# Side-chain substitutions in a nanobody against an actinomycete carrier domain-containing protein

Target sequence: MSDVLEQKIDGILKEVAELPESFEILGEQNLRSDLGIDSLSMIDLVMHVENKLDINIDEESVGNFATVADLQRHVRELVANPVS

Starting nanobody (VHH) sequence: EVQLVESGGGLVQPGGSLTLSCAASGSIGEILIMAWYRQAPGKKRELVAEIGLSGSTDYMDSVKGRFTISRDNAKNSVYLQMNSLRAEDTAVYYCAAATRLPGGGYSVHWGQGTLVTVSS

Backbone model:
Amino acid sequence: MSDVLEQKIDGILKEVAELPESFEILGEQNLRSDLGIDSLSMIDLVMHVENKLDINIDEESVGNFATVADLQRHVRELVANPVS
Amino acid sequence: EVQLVESGGGLVQPGGSLTLSCAASGSIGEILIMAWYRQAPGKKRELVAEIGLSGSTDYMDSVKGRFTISRDNAKNSVYLQMNSLRAEDTAVYYCAAATRLPGGGYSVHWGQGTLVTVSS
């Protein structure tokens, strides 16, 4: 189910935002204001997510990510509907 | 390969001004974001200011109203105008850029840093 996918994404989020492993990632958290992920770190995050999950995230989608849930939803969509 | 070269650092008195410059060169894709970070001894690196492709900007709270970031897309350069400098602004300032590669993918690049010292 999506728990494994969320765990992978949450792990990348903690690594990029330099948060402790014990930090609880919640869907409603704002990537910038709550997790401290600035725009450059957002690109770094997307790069790690693309590599880890072997998906392609276009820059228009990246501009629309405000919350953890936005990112998780888009990644789930890409994994569920892969483009060869 | 992309290279970022910072310049403009130096020693300045409190209340003074300084302009940092950073030029990107090499195999440059589309530069999505250019930013300035800083790191003081014994502290974590922190974002100072960033500027996107459309010209939208964001600043850390402590520099708002004092620092202005700008970019020159024709020169692939970013500038940080620092006014009303304070001792706490003393740090190594790093230029960074995020690019979109031709054919897809992203990359992030960092400069070597330029020292800014604010002291009497």

The target came from a carrier domain-containing protein of Actinomycetes. At the binding site, its helices presented the hydrophobic residues Leu40, Ile43, Val46, Met47 and Val62, along with Ser39, the basic Arg32 and the acidic Asp44, Glu50 and Glu59. Its loops contributed residues including Asp38 and Ile57.

All structures were computed, and calculation rather than experiment decided whether a substitution strengthened, weakened or maintained binding. Each candidate was compared with the parent sequence, meaning the best design at that point. Residues are numbered sequentially along each chain, without an antibody numbering scheme.

## Candidate 1. Position 50

In this binder, aspartate in place of Glu50, in CDR2, was predicted to leave binding essentially unaltered. The glutamate had formed a salt bridge with target Arg32 and a hydrogen bond with Ser39, while lying near the like charge of Asp38. The shorter aspartate kept only the hydrogen bond, and binder Val108 lost contact with target Asp44. Relief of the repulsion may have offset these losses. Glutamate was retained.

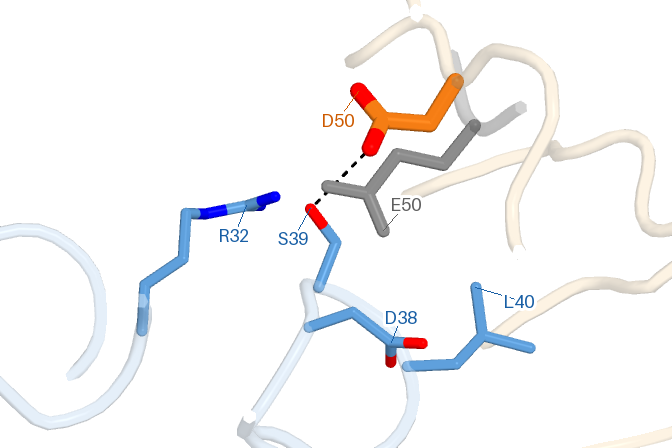
Aspartate (orange) in place of binder Glu50 (gray), with target Arg32, Asp38, Ser39 and Leu40 in blue. Throughout, dashed lines are the polar contacts of just the one model drawn; the description keeps to bonds found in a majority of the models.

## Candidate 2. Position 33

Valine in place of Ile33, in CDR1, was predicted to make the nanobody a tighter binder than the parent sequence. Isoleucine had rested against target Ser39 and Leu40, whereas valine, also β-branched but one carbon smaller, rested against Ser39 alone. The contacts did not explain the gain. Val33 was carried forward.

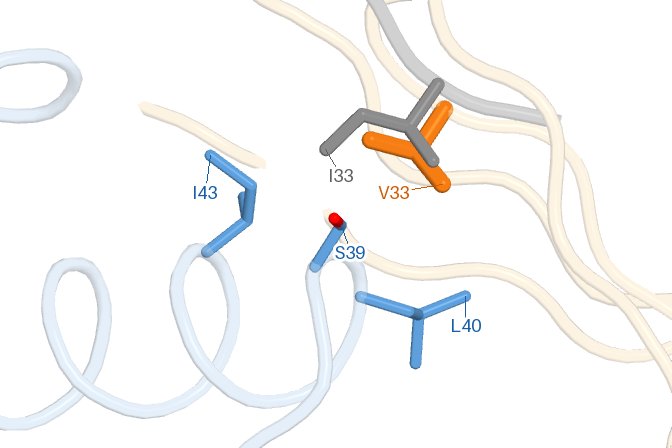
Valine in place of binder Ile33, with target Ser39, Leu40 and Ile43.

## Candidate 3. Position 106

In the variant with tryptophan in place of Tyr106, in CDR3, the modelled interaction was greatly weakened. Tyrosine had lain against target Ile43, Val46 and Glu50 and hydrogen-bonded to the backbone of Ile57 and Glu59. With tryptophan, the complex could not be modelled reliably. The larger indole, lacking a hydroxyl, probably could not reproduce that combination of fit and hydrogen bonding.

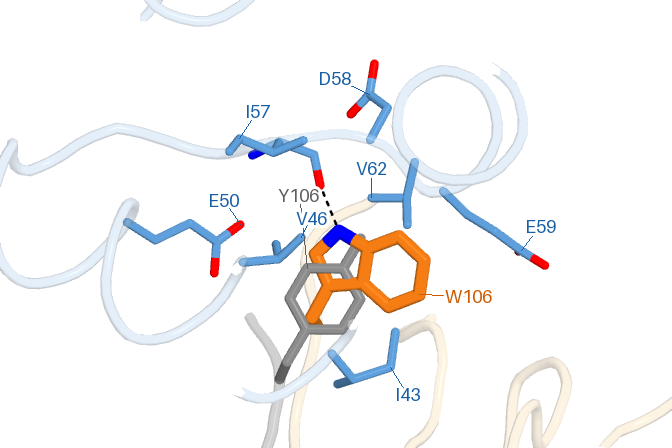
Tryptophan in place of binder Tyr106, with target residues including Ile43, Val46, Glu50, Ile57 and Glu59.

## Candidate 4. Position 98

The mutant with methionine in place of Ala98, in CDR3, was classified computationally as strongly affinity-reducing. The alanine methyl group had sat against target Leu40 and Ile43, and no dependable binding geometry emerged for methionine. Although these neighbours were hydrophobic, they apparently left too little room for a long side chain.

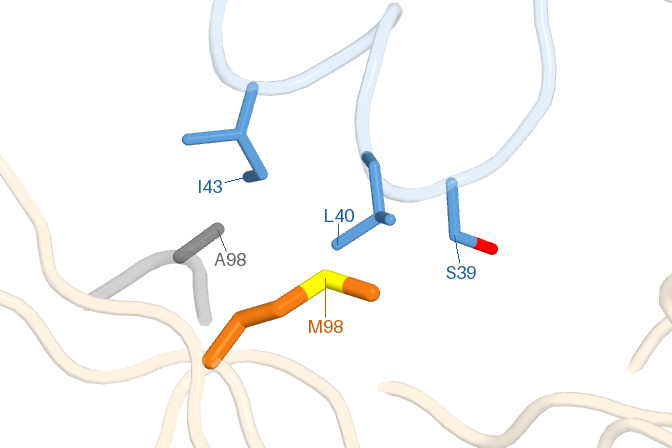
Methionine in place of binder Ala98, with target Ser39, Leu40 and Ile43.

## Candidate 5. Position 108

Isoleucine in place of Val108, in CDR3, did not appreciably alter predicted binding. It kept valine's contacts with target Leu40 and Asp44 and extended to Ile43 and Met47, while binder Tyr106 also reached target Met47. The broader hydrophobic contact brought no evident benefit, and valine stayed.

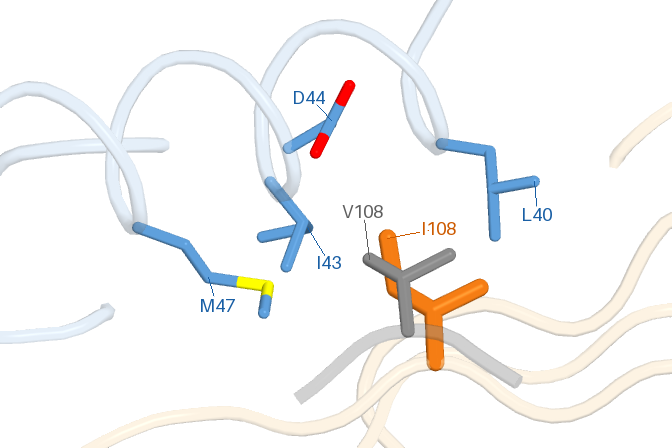
Isoleucine in place of binder Val108, with target Leu40, Ile43, Asp44 and Met47.

## Candidate 6. Position 50

Arginine in place of binder Glu50 was expected to give a much looser binder than the parent sequence. Glutamate had paired with target Arg32 and hydrogen-bonded to both the side chain and backbone of Ser39. The variant could not be placed on the target with confidence. Arginine was plausibly too long for this polar site, and its charge may also have repelled target Arg32.

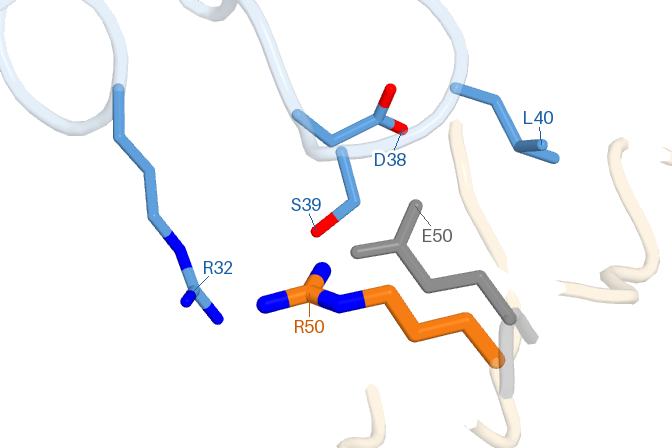
Arginine in place of binder Glu50, with target Arg32, Asp38, Ser39 and Leu40.

## Candidate 7. Position 30

With arginine in place of Glu30, in CDR1, the computed interaction with the target was strengthened. Glutamate had held a negative charge close to target Glu59, and arginine formed a salt bridge with that same residue. Turning a repulsion into an attraction probably accounted for the gain. Arg30 joined Val33 in the parent sequence.

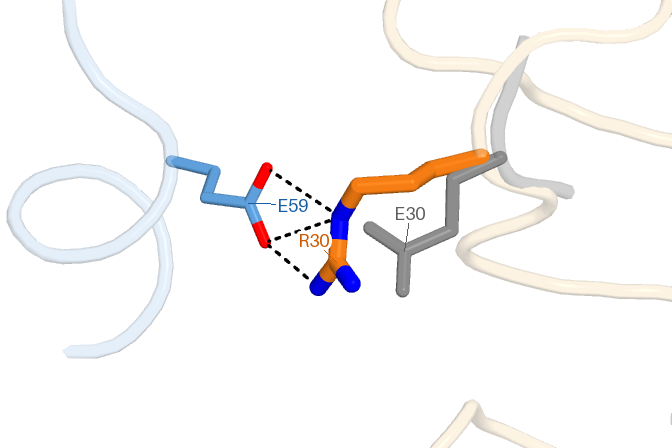
Arginine in place of binder Glu30, with target Glu59.

## Candidate 8. Position 106

Asparagine in place of binder Tyr106 was classed as sharply reducing predicted affinity. No trustworthy model of the complex was obtained. Asparagine can form hydrogen bonds, but it was presumably too short to reach the backbone of target Ile57 and Glu59, and it offered no ring to cover Ile43 and Val46. Together with the tryptophan result, this suggested a need for tyrosine's particular shape.

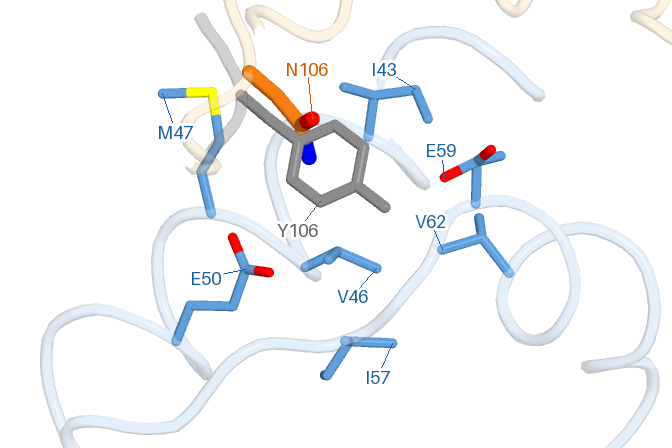
Asparagine in place of binder Tyr106, with target residues including Ile43, Val46, Ile57 and Glu59.

## Candidate 9. Position 98

In this binder, glycine in place of Ala98 boosted predicted binding. Alanine had pressed against target Ile43, whereas glycine only grazed Leu40 and Ile43, and binder Val33 gained contact with target Leu40. Removing the methyl group may have let the surrounding surfaces settle together, consistent with the poor result for methionine. Gly98 was carried forward.

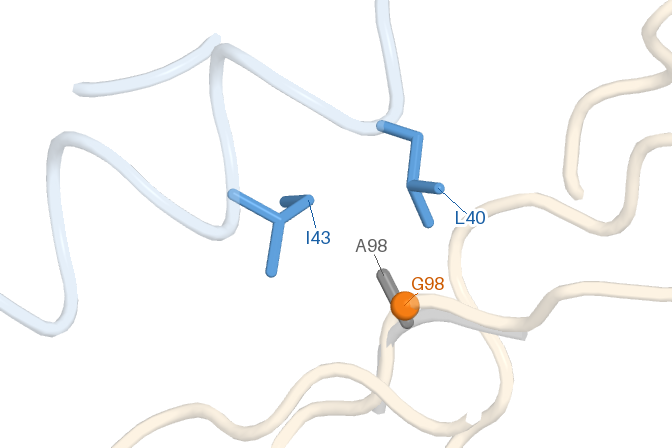
Glycine in place of binder Ala98, with target Leu40 and Ile43.

## Candidate 10. Position 108

Tryptophan in place of Val108 made the nanobody, by prediction, a far looser binder. Valine had touched target Leu40, Ile43 and Asp44. Tryptophan lost Leu40, as did binder Val33, Ala96 and Trp110. Binder Arg100 gained a hydrogen bond to target Asn56 and a salt bridge to Glu59, but these did not compensate. The bulky ring probably disrupted the hydrophobic cluster around target Leu40.

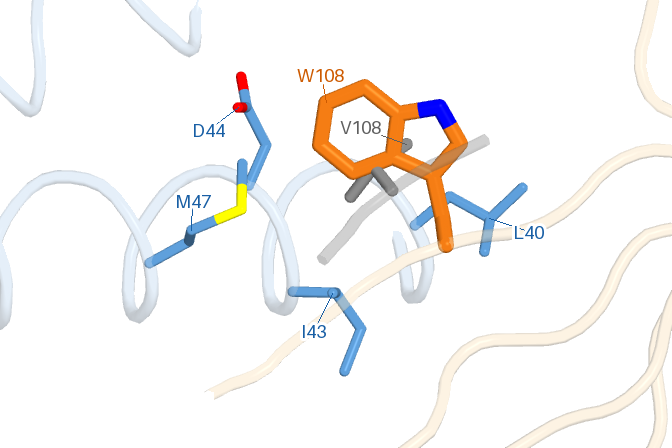
Tryptophan in place of binder Val108, with target Leu40, Ile43, Asp44 and Met47.

## Candidate 11. Position 58

In the variant with phenylalanine in place of binder Asp58, in CDR2, the modelled interaction was preserved. A salt bridge with target Arg32 gave way to packing against the same residue. Aromatic rings can lie favorably against arginine, so one interaction may have replaced the other. The parent sequence was unchanged.

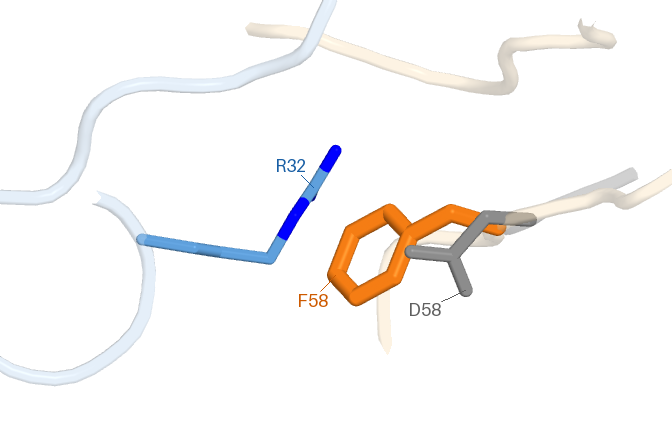
Phenylalanine in place of binder Asp58, with target Arg32.

## Candidate 12. Position 96

The mutant with methionine in place of Ala96, in CDR3, was predicted to be strongly affinity-reducing. Both side chains met target Leu40, but contacts shifted elsewhere. Binder Val33 lost target Leu40 and binder Leu47 lost target Asp38, while binder Glu50 no longer lay near that aspartate. Binder Arg30 and Arg100 gained packing against target Glu59, and binder Tyr106 against target Val62. The longer side chain seemed to push the nanobody into a less favorable position.

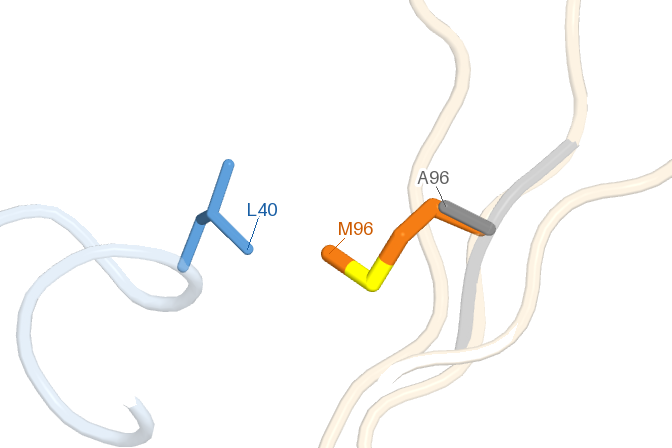
Methionine in place of binder Ala96, with target Leu40 and the old binder superimposed on the new pose.

## Candidate 13. Position 50

Tryptophan in place of binder Glu50 greatly reduced predicted binding. It still lay against target Ser39, but the hydrogen bonds to that residue and the salt bridge to Arg32 were gone. Because aspartate had given up the salt bridge without penalty, the likelier causes were excess bulk and the loss of hydrogen bonding to target Ser39.

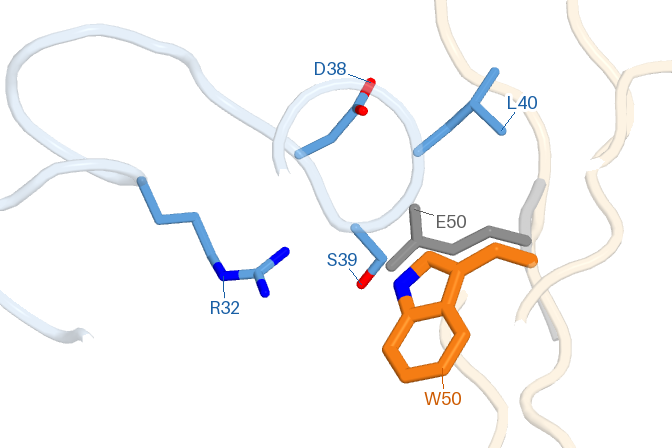
Tryptophan in place of binder Glu50, with target Arg32, Asp38, Ser39 and Leu40.

## Candidate 14. Position 52

Leucine in place of Gly52, in CDR2, was expected to yield a tighter binder than the parent sequence. Glycine had made no consistent contact with the target, and leucine only brushed target Ser39. So slight a contact did not explain the gain, although leucine may have steadied the loop by restricting its backbone. Leu52 entered the parent sequence.

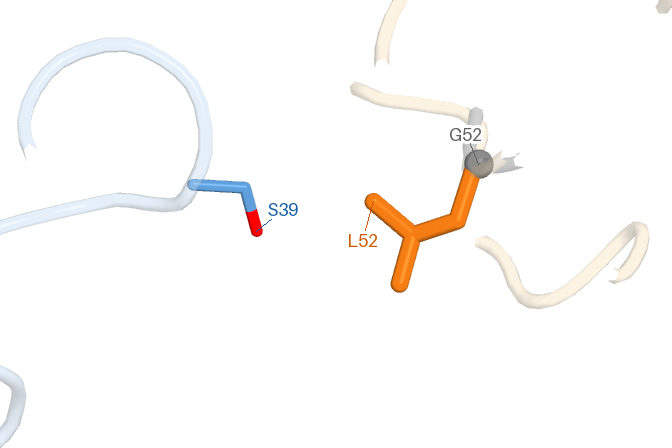
Leucine in place of binder Gly52, with target Ser39.

## Candidate 15. Position 58

With asparagine in place of binder Asp58, the computed interaction was maintained. The neutral amide, similar in size to aspartate, gave up the salt bridge and made only marginal contact with target Arg32. The charge therefore appeared to contribute little, and aspartate was kept.

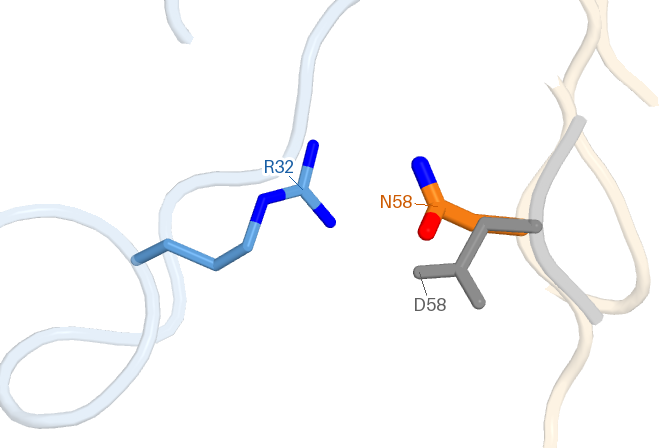
Asparagine in place of binder Asp58, with target Arg32.

## Candidate 16. Position 58

Alanine in place of binder Asp58 was classified computationally as affinity-neutral. It too lost the salt bridge and scarcely reached target Arg32. Aromatic, amide and methyl side chains had all matched aspartate without displacing it, which suggested a permissive position.

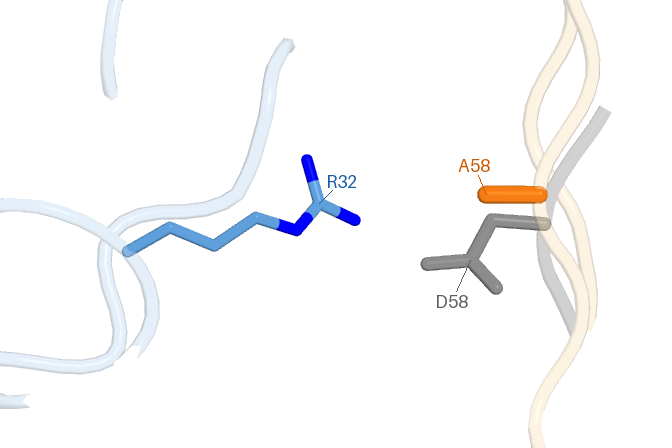
Alanine in place of binder Asp58, with target Arg32.

## Candidate 17. Position 99

In this binder, phenylalanine in place of Thr99, in CDR3, left predicted binding about the same. Each residue made only glancing contact with target Ile43, so the ring probably lay mostly outside the interface. Binder Ala96 lost its contact with target Leu40 at no evident cost. The substitution was not adopted.

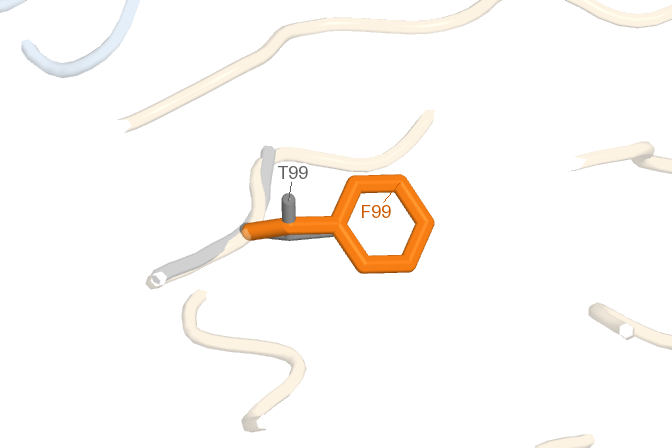
Phenylalanine in place of binder Thr99, with no target residue close enough to be drawn.

## Candidate 18. Position 99

Serine in place of Thr99 was predicted to make the binder neither tighter nor looser. Serine kept the hydroxyl, lacked the methyl group and, like threonine, hardly met target Ile43. The interface seemed indifferent to side-chain size here, and threonine remained.

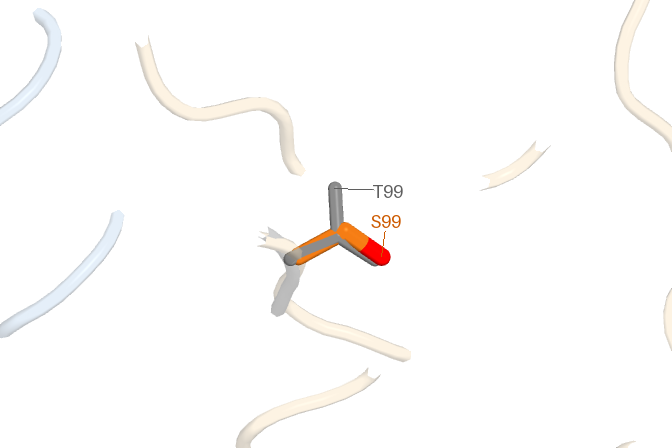
Serine in place of binder Thr99, with no target residue near enough to be shown.

## Candidate 19. Position 98

In the variant with glutamate in place of binder Gly98, the modelled interaction was severely weakened. Glycine had lain just within reach of target Leu40 and Ile43, and glutamate gave no reliable bound arrangement. It probably crowded this tight hydrophobic space, with the added cost of burying a negative charge near target Asp44.

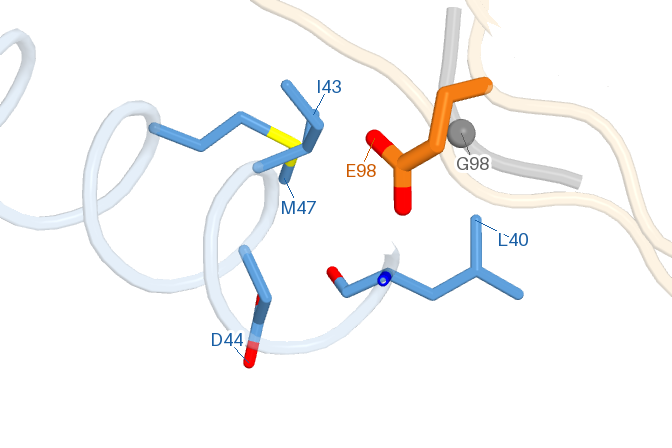
Glutamate in place of binder Gly98, with target Leu40, Ile43, Asp44 and Met47.

## The final design and the preferences of the site

The best design was candidate 14, which combined arginine in place of Glu30, valine in place of Ile33, leucine in place of Gly52 and glycine in place of Ala98. It was predicted to bind far better than the starting nanobody, and its interface was modelled with confidence.

Final sequence: EVQLVESGGGLVQPGGSLTLSCAASGSIGRILVMAWYRQAPGKKRELVAEILLSGSTDYMDSVKGRFTISRDNAKNSVYLQMNSLRAEDTAVYYCAAGTRLPGGGYSVHWGQGTLVTVSS

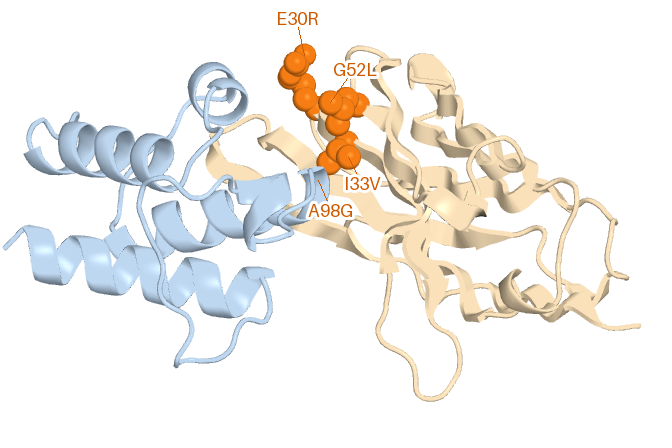
The whole final complex, with the target in pale blue, the binder in pale orange and the side chains that differ from the start as orange spheres.

The predictions favored a close hydrophobic fit around target Leu40 and Ile43. Binder Val33, Tyr37, Ala96, Val108 and Trp110 surrounded the leucine, while binder Leu32, Tyr106 and Val108 covered the isoleucine. Compact side chains suited this region: valine at binder position 33, alanine at 96, glycine at 98 and valine or isoleucine at 108. At 106, the preferred residue was tyrosine, which combined ring packing with hydrogen bonds to the target backbone.

Around this core, the predictions favored arginine at binder position 30, opposite target Glu59, and glutamate or aspartate at binder position 50, hydrogen-bonded to target Ser39. Leucine was preferred to glycine at 52 for reasons that remained unclear, while 58 and 99 tolerated every substitution tried. The choices to avoid, by the same predictions, were long side chains at 96 or 98, tryptophan at 108, arginine or tryptophan at 50, a negative charge at 30 and replacement of Tyr106.